A binder at this site on Lon protease from Bacteroidota has mixed chemistry to satisfy: nonpolar side chains on helices and strands, an exposed stretch of backbone, and several charged groups close by. The binder here is a 123-residue nanobody. All structures and binding outcomes are computed, and none has been measured.

The target sequence, which may be one domain of the protease, is: MKANLAMTGEITLRGKVLPVGGIKEKILAAKRAGIKELILCAANRKDIDEINPEYLQGLAFHYVEDIREVIDLALLNEKVSNPIF

The starting nanobody is: QVQLQESGGGLVQAGSSLRLACAATGSSLSDYLTGWYRQAPGKQRGMVAIIYLSGSTNYADSVKGRFTISRDNAKNTVYLQMNSLKPEDTATYYCHAIDLEPLPDFSIVALYWGQGTQVTVSS

Predicted starting complex, target first:
Amino acid sequence: MKANLAMTGEITLRGKVLPVGGIKEKILAAKRAGIKELILCAANRKDIDEINPEYLQGLAFHYVEDIREVIDLALLNEKVSNPIF
Amino acid sequence: QVQLQESGGGLVQAGSSLRLACAATGSSLSDYLTGWYRQAPGKQRGMVAIIYLSGSTNYADSVKGRFTISRDNAKNTVYLQMNSLKPEDTATYYCHAIDLEPLPDFSIVALYWGQGTQVTVSS
Repeated sequence: MKANLAMTGEITLRGKVLPVGGIKEKILAAKRAGIKELILCAANRKDIDEINPEYLQGLAFHYVEDIREVIDLALLNEKVSNPIF
Repeated sequence: QVQLQESGGGLVQAGSSLRLACAATGSSLSDYLTGWYRQAPGKQRGMVAIIYLSGSTNYADSVKGRFTISRDNAKNTVYLQMNSLKPEDTATYYCHAIDLEPLPDFSIVALYWGQGTQVTVSS
């Protein structure tokens, strides 16, 4: 498993993914760490839309509301590296 | 990294029970988001049950009331108790573990899963 998928957001006891602040700083940190795909709460999409596209280069964004969606995205990433589906 | 091995599958008649086990080595499952997915022939892999770090659980609607996921940290094993089995439960059952490794600005998402165990339910 390659560590190129990351997420931000608070996860509740029921598995809901909640929005967080500081999105621009988190994007820059993810880029410095070599992350290629970042998962965010759907409510944080507006924060991405307001950021200069230059800062977004090299990252793919996924918007979710529930941890089950994160699992599904991780399974897709695994298919690329280990196609057991 | 963690290695997962499923066991407990088999061929049973409708109405029977089975208990699947997912034994882990290399790391403690108490640090992972774990669960069971299943894949029937010709279908996509679908969620069955999830047990969160807190111990809270979530189930697919099709198995609620019949299946129970649990974790035994001393044995480093996650179980799926399957009661009142139906032919539509026939599938390969996969255990998975997700590490959400926290860092100051985000968490690294790492997925691990086993080889699968076959469950076949005859009518």

Numbering runs sequentially along each chain and follows no antibody scheme. At the start, the binder's CDR3 pairs with target strand residues L5 and M7 and reaches the helix bearing K26, A29 and A30. CDR1, CDR2 and the framework meet a second target helix, from I67 to L75. Each design is made from and compared with the parent, the best design up to that point.

Under D105K, S107V and I108M, all in CDR3, predicted binding is far worse. In the parent, D105 rests on target K26 and A29, S107 forms a backbone hydrogen bond with target M7, and I108 touches target A3. The variant cannot be placed with confidence. A lysine beside target K26 might be repelled, but no replacement can be singled out, and the parent stays.

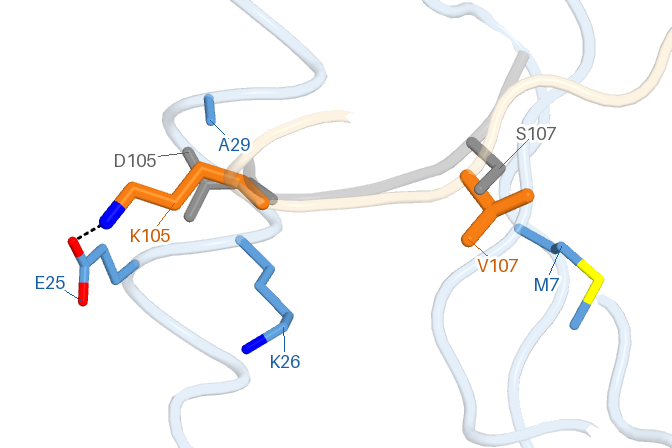
D105K and S107V near target M7, E25, K26 and A29, with old side chains in gray, new ones in orange and target residues in blue. Throughout, dashed lines are the polar contacts of just the one model drawn; only those that persist from model to model count as bonds in the text.

Introducing L33I in CDR1 and S54G in CDR2 is expected to raise binding. Isoleucine lies against target I67 as leucine did, while glycine gives up the serine's faint contact with target L13. A different branching pattern or a more flexible turn could help, though the contacts do not explain the gain. Both replacements are carried forward.

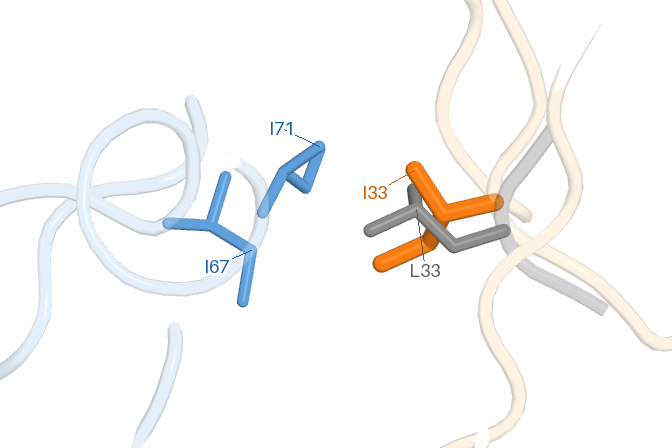
L33I with target I67 and I71.

According to the prediction, the S107Y variant binds about as well as the parent. This CDR3 position keeps its backbone hydrogen bond to target M7, and the ring adds side-chain contact with that methionine. The position appears to work through its main chain, with little to gain from extra bulk. Serine stays.

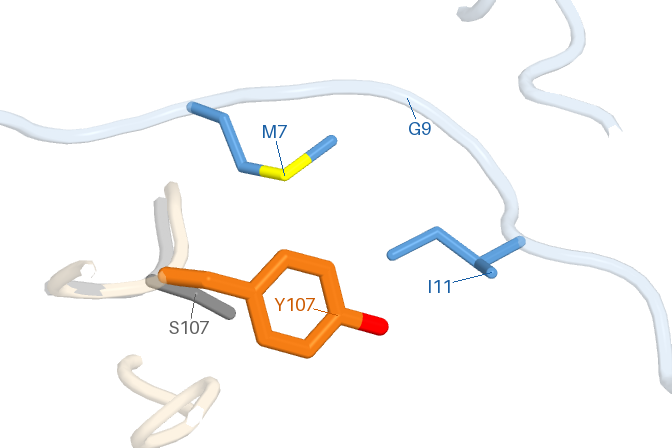
S107Y with target M7, G9 and I11.

With I50L in CDR2 and D105G in CDR3, modelled binding is essentially unaffected. L50 keeps the contact with target R68 and also reaches I71. G105 leaves target K26 and A29 and makes a backbone hydrogen bond to T8, while binder F106 picks up target A33. Either the aspartate contributes little or the new contacts offset its loss. Neither replacement is kept.

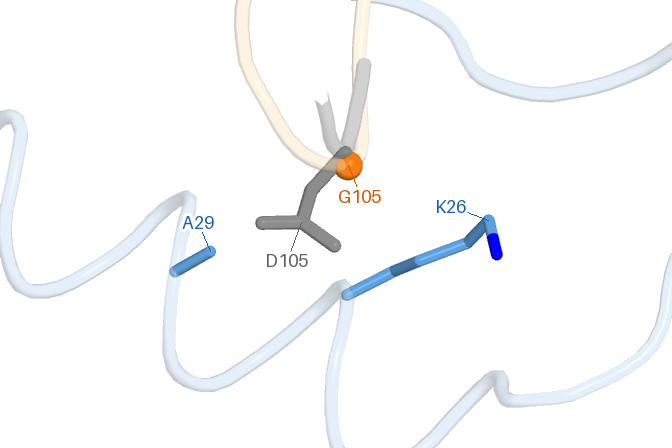
D105G with target K26 and A29.

Introducing D99L and A110K in CDR3 is predicted to improve binding. Neither position touches the target steadily, before or after, so direct contacts offer no explanation. Removing an acid and adding a base makes the loop more positive and may change its preferred shape, which could act indirectly. This design becomes the parent.

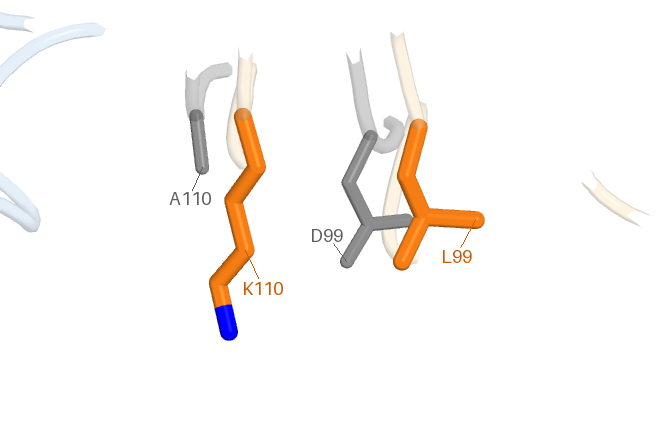
D99L and A110K, with no target residue close enough to be drawn.

The variant with N58Y in CDR2 and L100I in CDR3 is computed to bind much as the parent does. Where asparagine only grazed target R68, tyrosine lies against it and forms a hydrogen bond. I100 meets the same nonpolar target residues as leucine, M7, I11 and I67. Elsewhere, binder F106 gains target A33 and binder V109 loses target A6. The exchange brings no net benefit and is dropped.

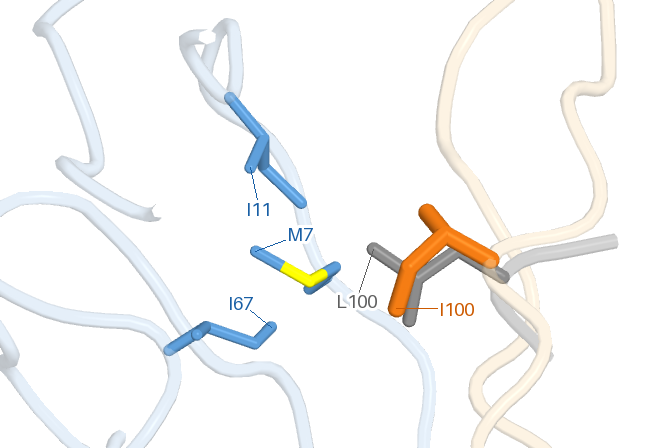
L100I with target M7, I11 and I67.

Under D105E, predicted binding is about the same. The longer acid keeps the contacts with target K26 and A29 and forms a salt bridge with K26. An ion pair near solvent often gains little over the hydration it displaces, which may be the case here. The parent is unchanged.

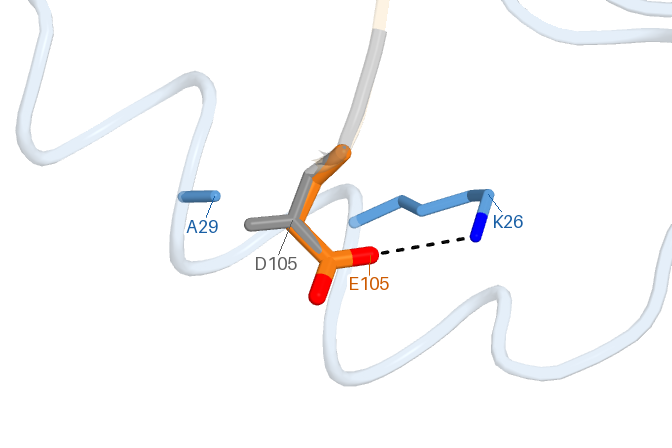
D105E with target K26 and A29.

Introducing V109D and Y112D in CDR3 is expected to lower binding sharply. The parent's V109 hydrogen-bonds to the backbone of target L5 and sits among L5, A6, M7 and V70, whereas Y112 has no steady contact. No reliable bound arrangement emerges for the variant. The cost of burying a carboxylate in the valine's nonpolar pocket is the likelier cause, although Y112D may contribute. Both are discarded.

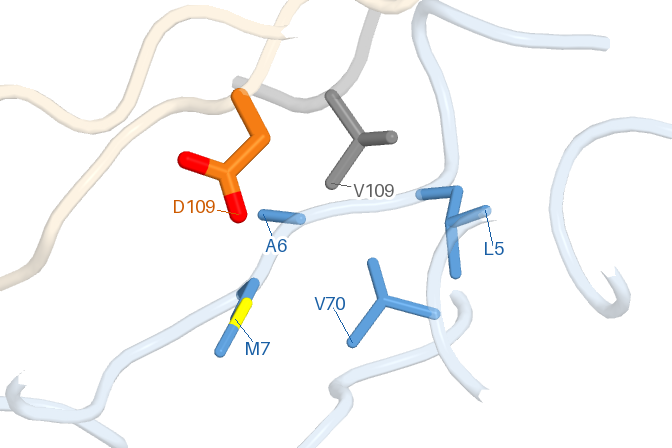
V109D with target L5, A6, M7 and V70.

According to the prediction, the variant with L100A, F106N and L111T binds far worse than the parent. These CDR3 positions all supply nonpolar surface: L100 to target M7, I11 and I67, F106 to target A6, A29, A30 and I35, and L111 to target A74. With smaller or more polar side chains, the complex is no longer modelled confidently. Lost hydrophobic burial is a plausible reason, though it cannot be divided among the replacements. The parent stands.

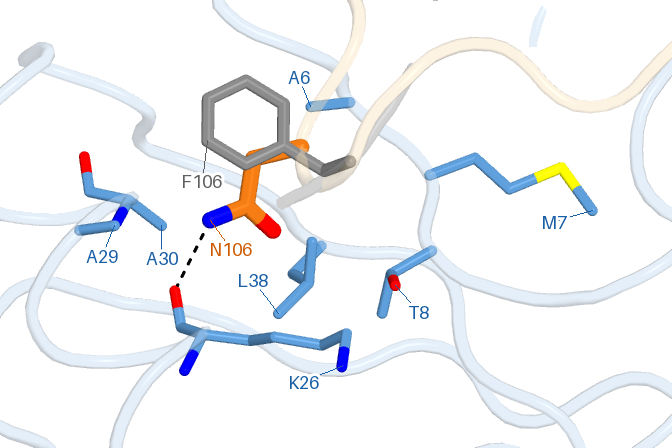
F106N with target A6, M7, T8, K26, A29, A30 and L38.

With G54N in CDR2 and S107P in CDR3, computed binding is far worse. G54 only brushes target L13 in the parent, while S107 pairs with the backbone of target M7. The variant's position on the target is uncertain. Proline lacks an amide hydrogen and restricts the main chain, so it probably disrupts a pairing that tyrosine preserves, but G54N is not tested alone. Neither is retained.

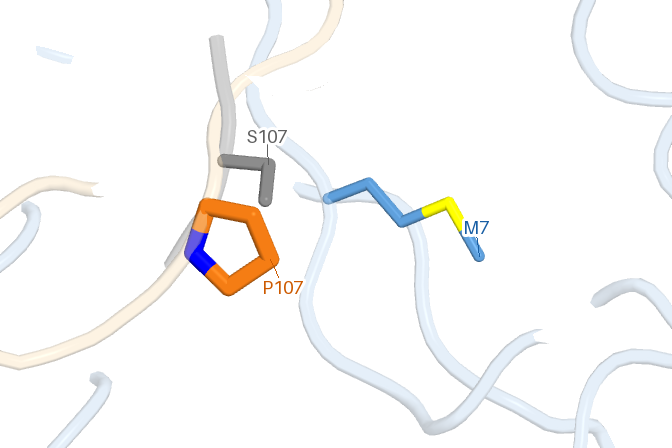
S107P with target M7.

Introducing N58D in CDR2 is predicted to raise binding. Asparagine is in marginal contact with target R68, and aspartate lies at the fringe of both R14 and R68. No salt bridge is modelled, but a negative charge near these arginines could attract them at a distance. That would fit the lack of gain in the design with uncharged Y58, despite its closer contact. N58D joins the parent.

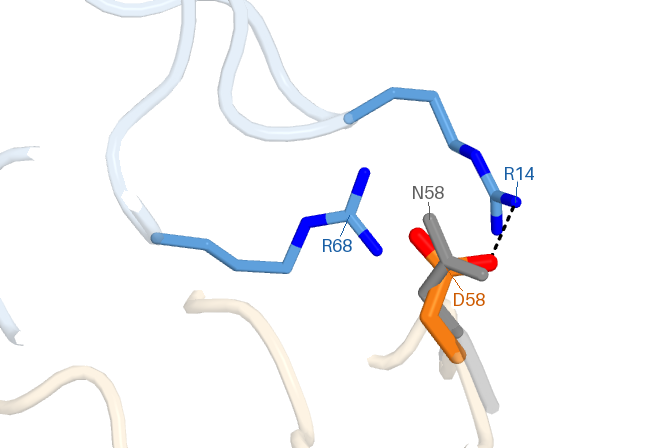
N58D with target R14 and R68.

The D105L variant is expected to bind no differently from the parent. Leucine keeps target K26 and A29 and also reaches E25, presumably lying along the nonpolar stems of the charged side chains. Exchanging an acid for a hydrocarbon to so little effect suggests that this position needs no negative charge. The replacement is not adopted.

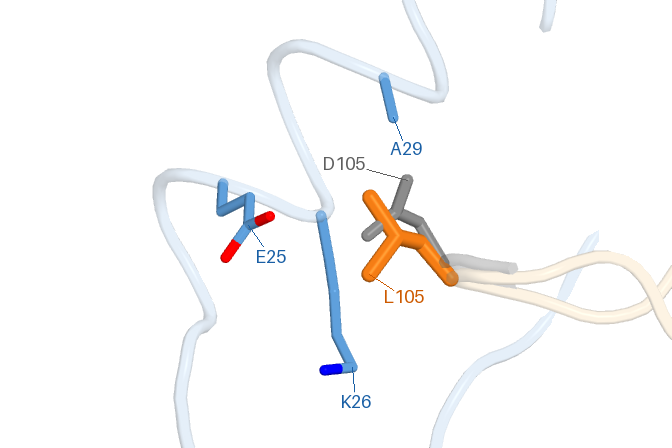
D105L with target E25, K26 and A29.

Under I98L, L103R and D105L, all in CDR3, modelled binding is better. I98 touches target I71, and L98 spans both I67 and I71. Position 103 has no steady contact as either residue, and L105 rests on target K26 and A29 as aspartate does. Since D105L alone is neutral, the gain probably involves the wider nonpolar coverage by L98, an indirect effect of R103, or the combination. All are carried forward.

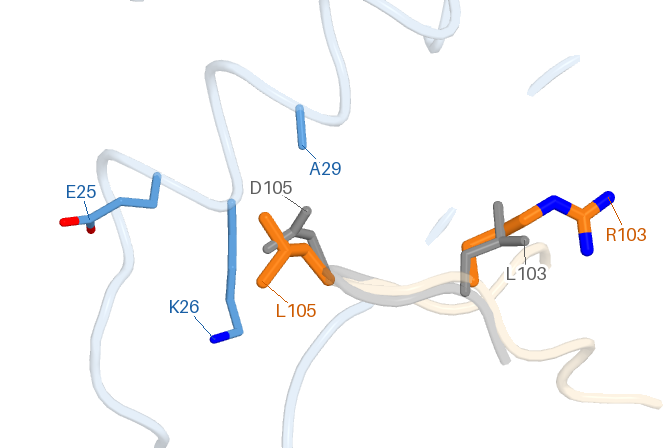
D105L and L103R with target E25, K26 and A29.

Introducing D58I in CDR2 and L111M in CDR3 is predicted to lower binding. I58 sits more closely against target R68 but gives up the negative charge. L111 covers target I71, A74 and L75, while methionine loses L75. Weaker attraction to the arginines and a poorer fit on the helix are both plausible, and this design cannot separate them. The parent is kept.

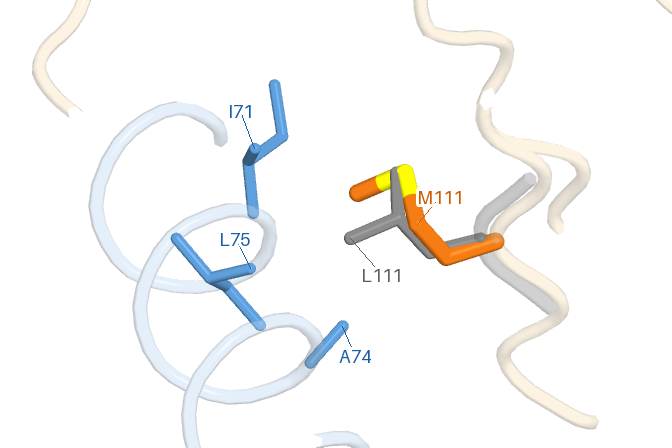
L111M with target I71, A74 and L75.

According to the prediction, the variant with L100M and L111D in CDR3 binds far worse than the parent. M100 keeps target M7 and adds I11. D111, however, abandons the leucine's seat on target I71, A74 and L75 and merely skims M1 and A74. Binder Y37 also loses its hydrogen bond to target D72, and binder V109 its contact with target M7. A charge on this nonpolar patch is the likely cause of the wider loosening. Both replacements are dropped.

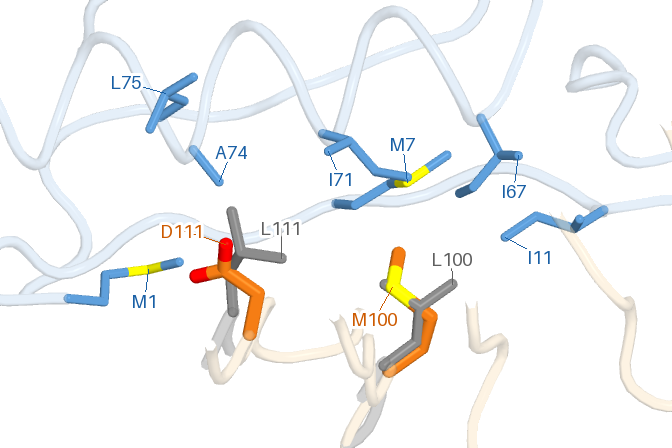
L111D and L100M with target M1, M7, I11, I67, I71, A74 and L75.

With G54K in CDR2 and L105M in CDR3, expected binding is little changed. Lysine settles against target L13, which glycine hardly reaches, and binder Y52 gains a hydrogen bond to the backbone of target R14. M105 adds target E25 to K26 and A29. These seemingly peripheral contacts bring no net gain, so the parent remains.

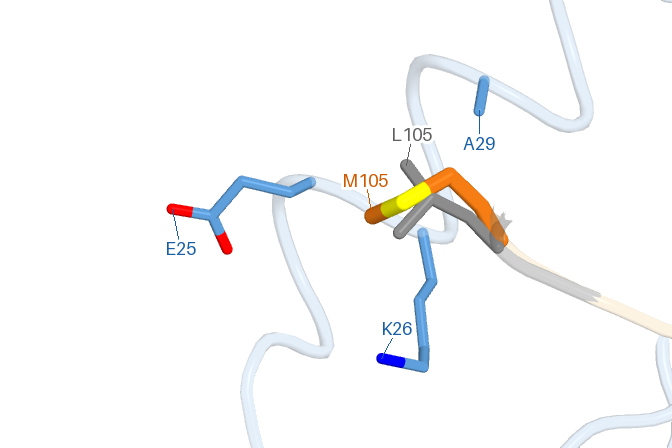
L105M with target E25, K26 and A29.

Introducing F106Y and V109M in CDR3 is computed to lower binding steeply. Y106 keeps target A6, A29 and A30 but loses A33 and I35. M109 retains the backbone bond and contacts with target L5 and V70, but trades A6 and M7 for I39 and A74. Binder L111 also slips off target L75. The pockets may be too snug for an added hydroxyl or a longer chain, although neither replacement is isolated. Neither is kept.

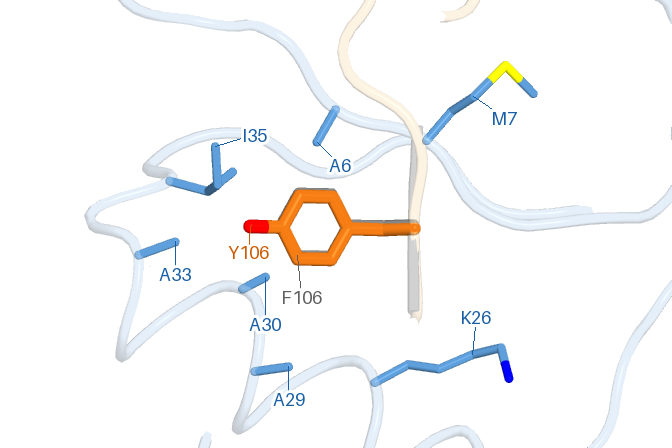
F106Y with target A6, M7, K26, A29, A30, A33 and I35.

The best design overall carries L33I, S54G, N58D, I98L, D99L, L103R, D105L and A110K. It is predicted to bind far better than the starting nanobody, with a confidently modelled interface.

Its sequence is: QVQLQESGGGLVQAGSSLRLACAATGSSLSDYITGWYRQAPGKQRGMVAIIYLGGSTDYADSVKGRFTISRDNAKNTVYLQMNSLKPEDTATYYCHALLLEPRPLFSIVKLYWGQGTQVTVSS

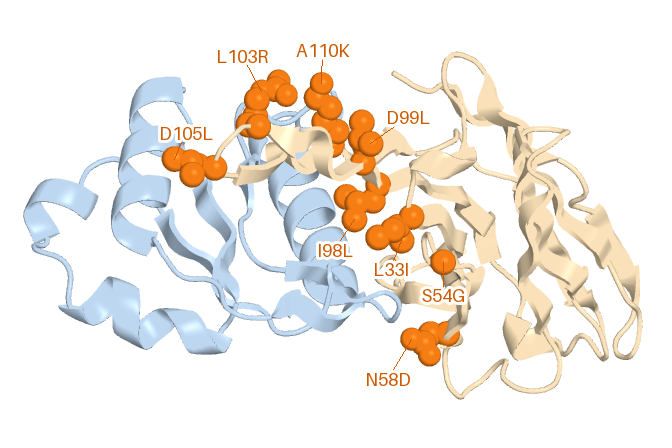
The whole final complex, with the target in pale blue, the binder in pale orange and side chains that differ from the start as orange spheres.

For this target, the predictions favor a CDR3 that pairs with the strand and fills the nonpolar surface around it. Binder positions 107 and 109 need backbones able to hydrogen-bond to target M7 and L5, and either serine or tyrosine serves at 107. The preferred side chains are phenylalanine at 106 against the target's alanines and I35, compact valine at 109, leucine at 111 on target I71, A74 and L75, and leucine or isoleucine at 100 against target M7. On the helix, the best model also places binder L98 across target I67 and I71, binder Y52 against I67, and binder Y37 in a hydrogen bond with D72.

At the edge, the predictions favor aspartate at binder 58, near target R14 and R68. Position 105 accepts acids, leucine, methionine or glycine, and added peripheral contacts alone seldom pay. The replacements to avoid are proline at 107, acids at 109 or 111, smaller or polar residues in the hydrophobic core, and enlargement of 106 and 109 together. The combination of K105, V107 and M108 is also disfavored. Each of these warnings comes from a design with several replacements, so the blame on any one residue remains an inference.